# Designing a minibinder for N-formylglutamate amidohydrolase

The target is an N-formylglutamate amidohydrolase from the Bacteroidota/Chlorobiota group.

Target sequence: MTAPAAILTCEHGGHKIPDDLKSLFEGHGERLKSHRGWDPGALELTLSLSEKLGYPVFYSEISRLVVELNRSEHNRTLFSDITGSLPLAKRKQILDEYYYPFRKKVFSHISRIIQQGGFIIHFSVHTFSPVIDGKIRNADAGLLYDPARKSERDVAARIAEALKQYSPHIRTRMNYPYTGKADGHATALRKSFGPGEYAGLELEINQQLVTGGGTGASELHESLGQAIEYALAKPLF

Starting binder sequence: SKIELIEDYSNDGDEPITYVVFTDAKGKSVALSPRDDNLEELLEDLSKEELEAIRDYIKDNENEQVQQVLEAVIKVLRRK

Computed backbone of the complex, before any changes:
Amino acid sequence: MTAPAAILTCEHGGHKIPDDLKSLFEGHGERLKSHRGWDPGALELTLSLSEKLGYPVFYSEISRLVVELNRSEHNRTLFSDITGSLPLAKRKQILDEYYYPFRKKVFSHISRIIQQGGFIIHFSVHTFSPVIDGKIRNADAGLLYDPARKSERDVAARIAEALKQYSPHIRTRMNYPYTGKADGHATALRKSFGPGEYAGLELEINQQLVTGGGTGASELHESLGQAIEYALAKPLF
Amino acid sequence: SKIELIEDYSNDGDEPITYVVFTDAKGKSVALSPRDDNLEELLEDLSKEELEAIRDYIKDNENEQVQQVLEAVIKVLRRK
């Protein structure tokens, strides 16, 4: 039994604005740099995991305020209030340049593995704000998965078990801050690929752990990498 | 078809999330929880017969989250 194939994605890895949209975002610099514009720390974690584990990575540094790569194209929040006011032709151009190429590249990679008879695990890496709407988010890591898929439950449980043993001070919650079956990239891929072909997990890390300098971020990167390695060393089927 | 209960526990001792997981005869599954904002929408997509099977399976379960799923199932059944 060989380890399954795996990939990493980071949908909100930066806060860049395409040149032809920069004037539209004038006056929004603080919003772009905040957690409203991207997932601070997520890309660094994604690349660290890729280096440790040897998994391919697909990421974007285009701000989520341009277009939400982790939402279906029919979601009302696909475009922010800034880009949502653009004419339909311009919004379609944004989809053609940033949304579809990202989604298609990931889909094509997964399809190739499955056509070769493989099973693939997808880790979508995100970070969440420690405070939102005045509420403190009292967890360090969220492991988001679809409870209807046993392979996803098993991987999430193994990661949580390993984190409890390796770094018990890291507070880990299942399906937090939201469920892994909510609208998103993994949810779209589950519609195309069955439970014997694809398992998608979102890793949601508290930004407090990964955006400050020092040993806290390095410890999180190391612990999570070790936990993923542990989880995937055991057969899933 | 198959119905099962799944409990997910956090490392920090937070209250577990309980899911009612329904799998149809073709192997397609849905997970149901009172914490889902779209719970009734998910239930509307199920047939009357499927909802009745879920109701009958969970009707005597004393878990509070399962009972909240049951209440939603009964509500949707009344509309069918």

All structures and binding outcomes here are computed, not measured.

## Tryptophan in place of Asp8, histidine in place of Asp12

The starting binder, our initial template, has no reliable placement on the target, so neither of these loop aspartates has known partners. In terms of predicted binding, the pair is a step backward. The candidate is also unplaced, leaving no contacts to explain why.

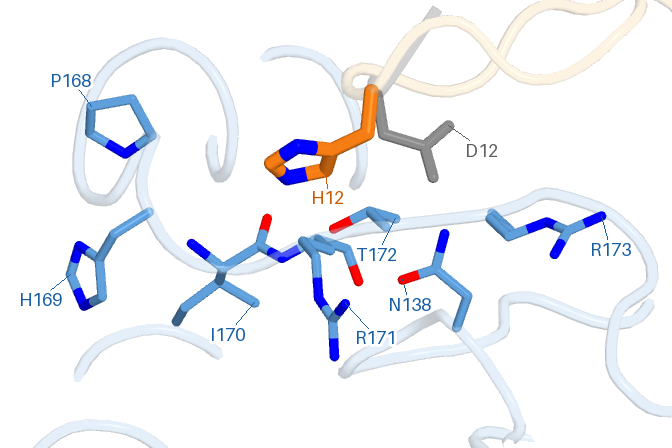
Histidine in place of binder Asp12 near target Arg171 and Arg173, with the old side chain gray, the new orange and the target blue. The close-ups each come from a single predicted structure, whose polar contacts are dashed; the text counts only contacts that most of the models share.

## Aspartate in place of Asn11

This binder loop residue has no assignable contacts either. With aspartate here, predicted affinity is roughly maintained. Adding a negative charge at similar size does not settle the docking, and the template stays.

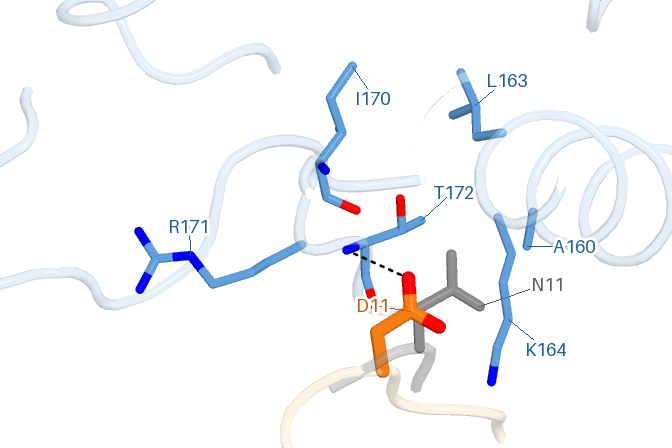
Aspartate in place of binder Asn11, with target Lys164, Arg171 and Thr172.

## Asparagine in place of Ser10, glutamine in place of Ser29

Both binder serines, one in a loop and one in the third strand, become larger amides. The modelled hold on the target loosens. Without a dependable pose, I cannot say which replacement is responsible.

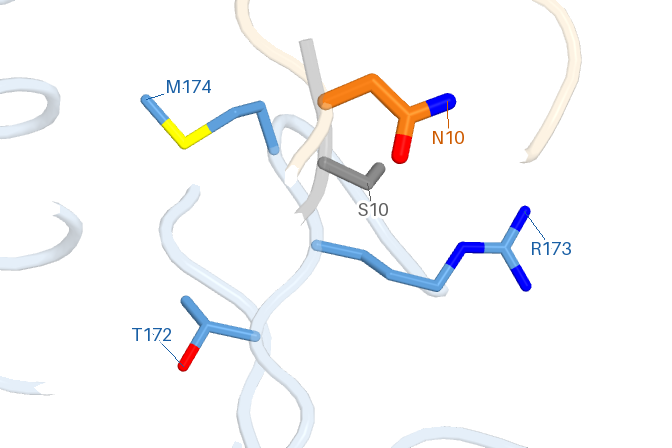
Asparagine in place of binder Ser10, with target Thr172, Arg173 and Met174.

## Glycine in place of Ala31, glutamate in place of Asp36

The binder's third strand loses a methyl group and a loop acid grows longer. Under these replacements, predicted binding is worse. Glycine may destabilize the strand, but the docking remains uncertain and neither edit is isolated.

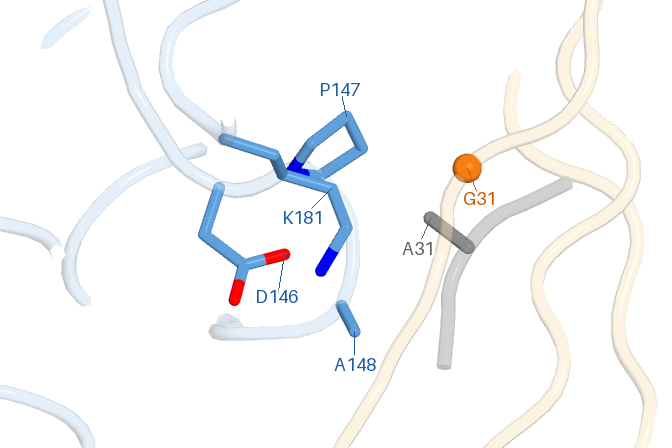
Glycine in place of binder Ala31, with target Pro147, Ala148 and Lys181.

## Alanine in place of Ser10, asparagine in place of Asp36

These replacements remove a hydroxyl and a charge from the binder's loops. The candidate is expected to be less able to bind the target. There is still no trustworthy interface to interpret.

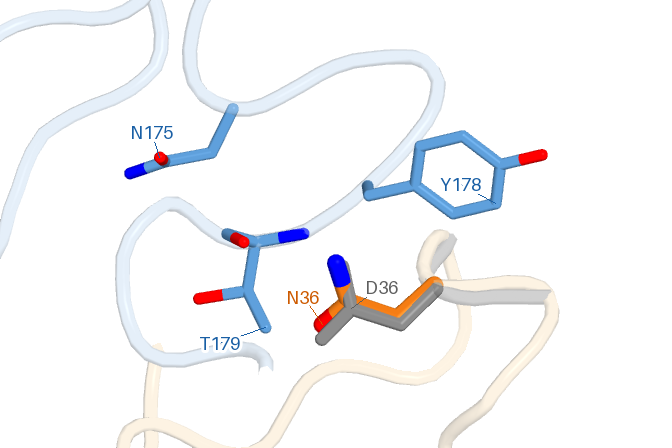
Asparagine in place of binder Asp36 near target Asn175 and Thr179, with the old binder superposed on the new pose.

## Tyrosine in place of Asp8 and of Val30

Aromatic rings go into a loop and the third strand of the still unplaced binder. For computed binding, this is a step down from the template. The added bulk yields no convincing pose, and the cause is unclear.

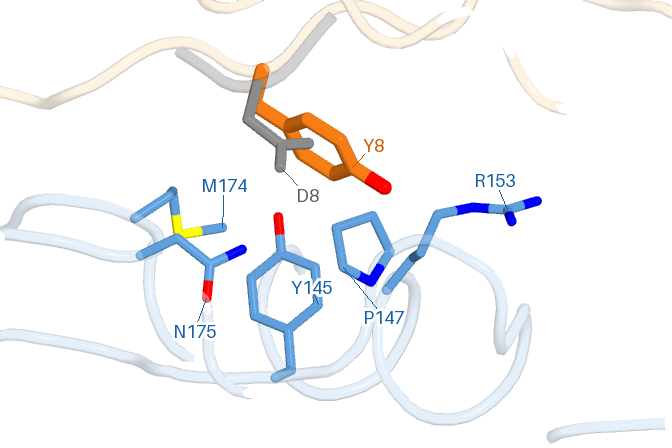
Tyrosine in place of binder Asp8, with target Tyr145, Met174 and Asn175.

## Lysine in place of Asn11, isoleucine in place of Ser29

The binder gains a positive charge in a loop and a branched hydrocarbon on its third strand. Predicted affinity worsens. The docking stays unresolved, offering no explanation, and the starting sequence remains the template.

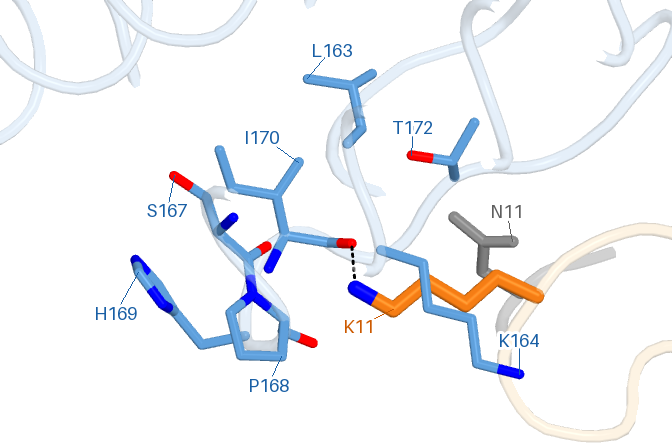
Lysine in place of binder Asn11, with target Lys164, Ile170 and Thr172.

## Tryptophan in place of Tyr19

Tyr19, on the binder's second strand, has no identifiable partners. With tryptophan, the modelled hold is far tighter, and this candidate becomes the template.

The binder now docks convincingly, with Trp19 lying against target Pro147, Thr179 and Lys181. The broader indole probably covers the proline ring and neighbouring aliphatic atoms better than a phenol can, anchoring one orientation.

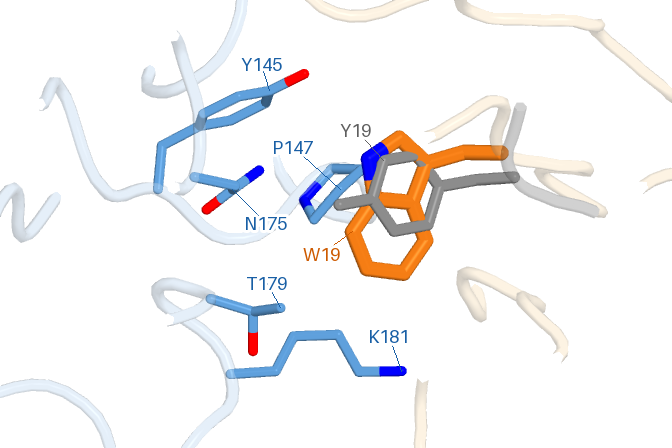
Tryptophan in place of binder Tyr19, with target Pro147, Thr179 and Lys181.

## Glutamine in place of Leu42

Leu42, in the binder's first helix, only grazes target Lys181. Under this replacement, predicted binding is essentially unaffected, so the template keeps leucine. Gln42 does hydrogen-bond to Lys181, but such a bond may barely repay the cost of displacing water.

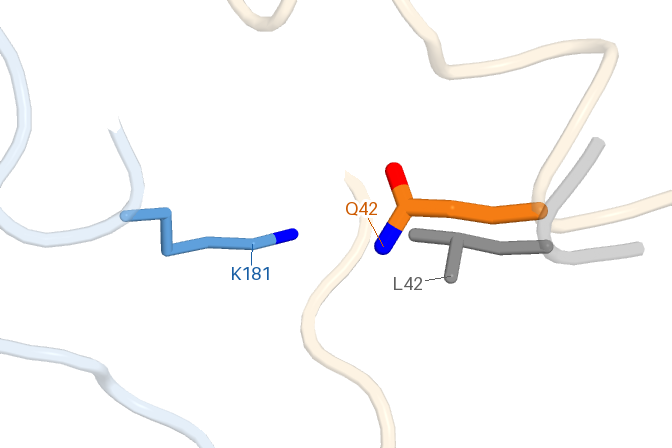
Glutamine in place of binder Leu42, beside target Lys181.

## Valine in place of Ile6, glutamate in place of Asp36

Ile6, on the binder's first strand, rests against target Arg153, while binder Asp36 forms a salt bridge with target Lys181. This candidate is expected to bind better, and both replacements carry forward.

Val6 keeps the Arg153 contact, and Glu36 trades the salt bridge for a hydrogen bond to target Thr179. Either a more compact fit or the acid's longer reach could account for the gain.

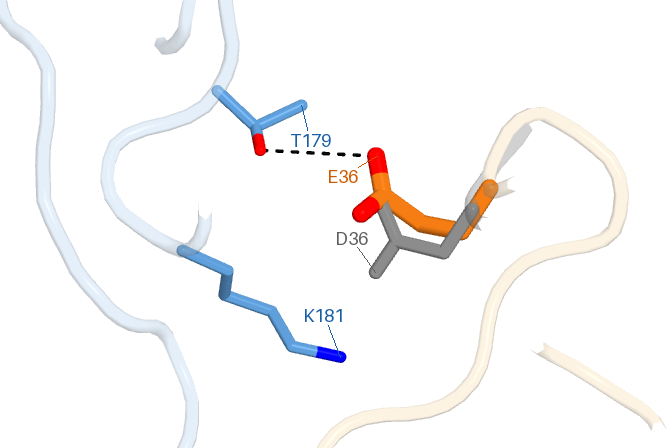
Glutamate in place of binder Asp36, with target Thr179 and Lys181.

## Phenylalanine in place of Asn11, glutamine in place of Ala31

Binder Asn11 hydrogen-bonds to the backbone of target Ile170 and Thr172, pairs its own main chain with Thr172, and touches Arg171. Binder Ala31 sits against target Pro147, Ala148 and Lys181, bonding to that lysine through its backbone. In terms of predicted binding, the pair is a large step backward.

The binder adopts another pose, where Phe11 has no lasting contact and Gln31 bonds to the backbone of target Asp183. Phenylalanine cannot replace the amide's hydrogen bonds, and glutamine may overfill the alanine's space; either could dislodge the binder.

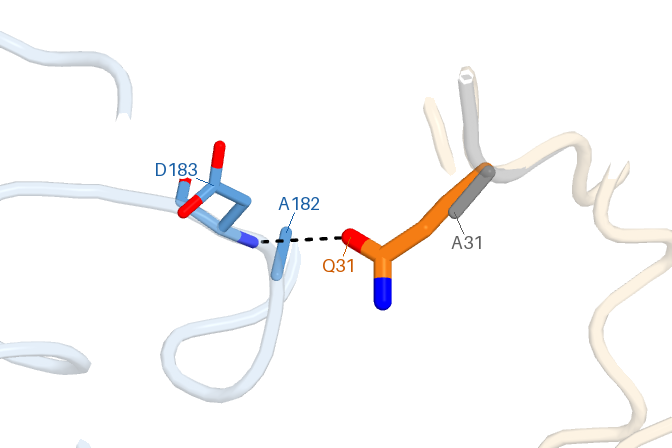
Glutamine in place of binder Ala31 near target Ala182 and Asp183, with the old binder superposed on the new pose.

## Alanine in place of Ser10, asparagine in place of Glu36

Binder Ser10 brushes target Thr172 and Arg173, and binder Glu36 hydrogen-bonds to target Thr179. Predicted affinity falls sharply.

Ala10 makes no persistent contact, and Asn36 just reaches target Lys181. Binder Asp14 gains a salt bridge with target Arg171, but binder Tyr9 loses its main-chain bond to target Met174, and binder Asp12 its salt bridge with target Arg173. I suspect the loop around position 10 slips, though either replacement could be the cause.

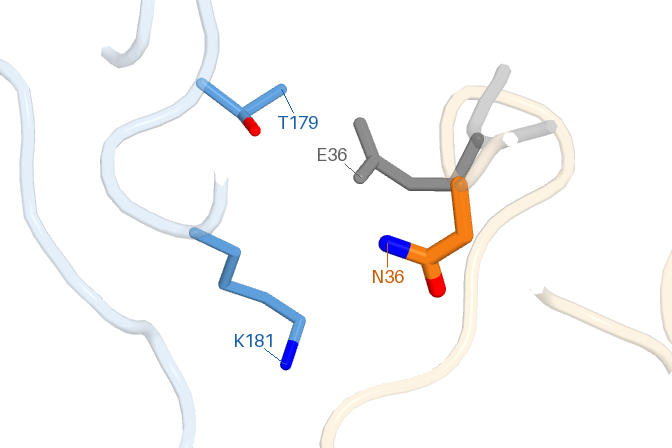
Asparagine in place of binder Glu36, with target Thr179 and Lys181.

## Isoleucine in place of Asp8

Binder Asp8 hydrogen-bonds to target Tyr145 and Asn175 and lies against Tyr145 and Met174. With isoleucine, the modelled hold is far looser, and reliable docking disappears.

The site probably needs a compact hydrogen-bond acceptor, which a hydrocarbon cannot supply. The earlier tryptophan and tyrosine candidates fit this reading, though both carried a second replacement and lacked a dependable pose.

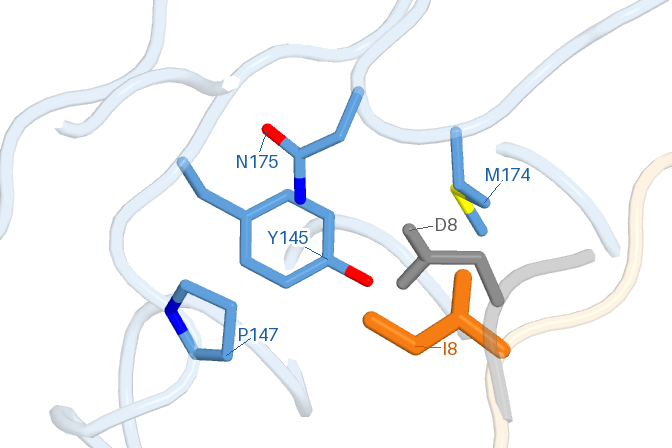
Isoleucine in place of binder Asp8, with target Tyr145, Met174 and Asn175.

## Glutamate in place of Asp14, tyrosine in place of Leu32

Binder loop residue Asp14 leans on target Arg173 and forms a salt bridge with it, while Leu32, on the third strand, has no consistent target contact. Under these replacements, predicted binding is better, and both enter the template.

Glu14 touches Arg173 without the salt bridge, and Tyr32 stays clear of the target. Binder Asp12 now meets target Ala139 and binder Trp19 meets target Asn175, while binder Glu36 loses its bond to target Thr179. The edited residues' own contacts do not explain the gain; the binder may simply seat more snugly.

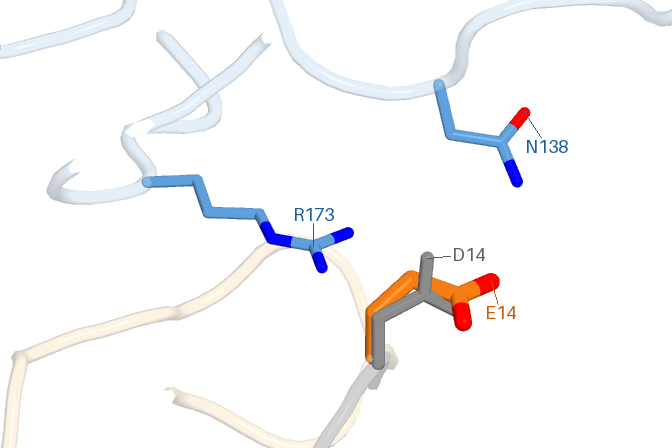
Glutamate in place of binder Asp14, with target Asn138 and Arg173.

## Glutamine in place of Val6

Binder Val6 rests against target Arg153. The glutamine variant is expected to be less able to bind, so valine stays.

Gln6 retains that contact and adds a hydrogen bond to the backbone of target Pro147. However, binder Glu4 loses its salt bridge with Arg153, and binder Val21 loses touch with Pro147. The longer, polar side chain probably disturbs neighbours that valine and isoleucine can sit beside.

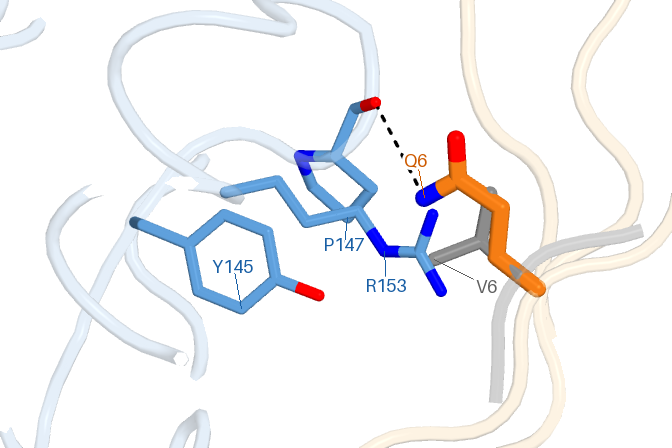
Glutamine in place of binder Val6, with target Tyr145, Pro147 and Arg153.

## What this target wants from a binder

The best design carries Val6, Glu14, Trp19, Tyr32 and Glu36. It docks confidently and is predicted to bind far better than the starting sequence.

Final binder sequence: SKIELVEDYSNDGEEPITWVVFTDAKGKSVAYSPREDNLEELLEDLSKEELEAIRDYIKDNENEQVQQVLEAVIKVLRRK

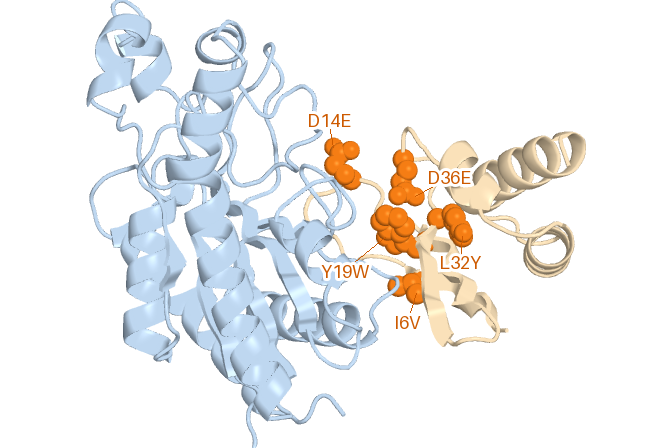
The final complex, with the target pale blue, the binder pale orange and side chains differing from the start as orange spheres.

The predictions favor a broad aromatic at binder position 19, against target Pro147, Asn175, Thr179 and Lys181, and a compact acceptor at position 8, facing Tyr145 and Asn175. These have the clearest support from single replacements. A short, branched hydrophobe suits position 6 beside target Arg153, and binder Val21 and Ala31 add close packing around Pro147.

The modelled interface also uses main-chain pairing, of binder Tyr9 with target Met174 and binder Asn11 with target Thr172, while Tyr9 packs against the target helix at Ala160 and Lys164. Acids complement the target's basic residues: binder Glu4 pairs with Arg153, Asp12 with Arg173, and Glu36 with Lys181.

The predictions argue against a hydrophobe at binder position 8 or a long polar side chain at 6. More tentatively, since those replacements came in pairs, they disfavor bulk at 11 and 31 and losing Ser10 or the acid at 36. An extra hydrogen bond alone brings no predicted gain at position 42, and at position 6 it comes with the loss of neighbouring contacts.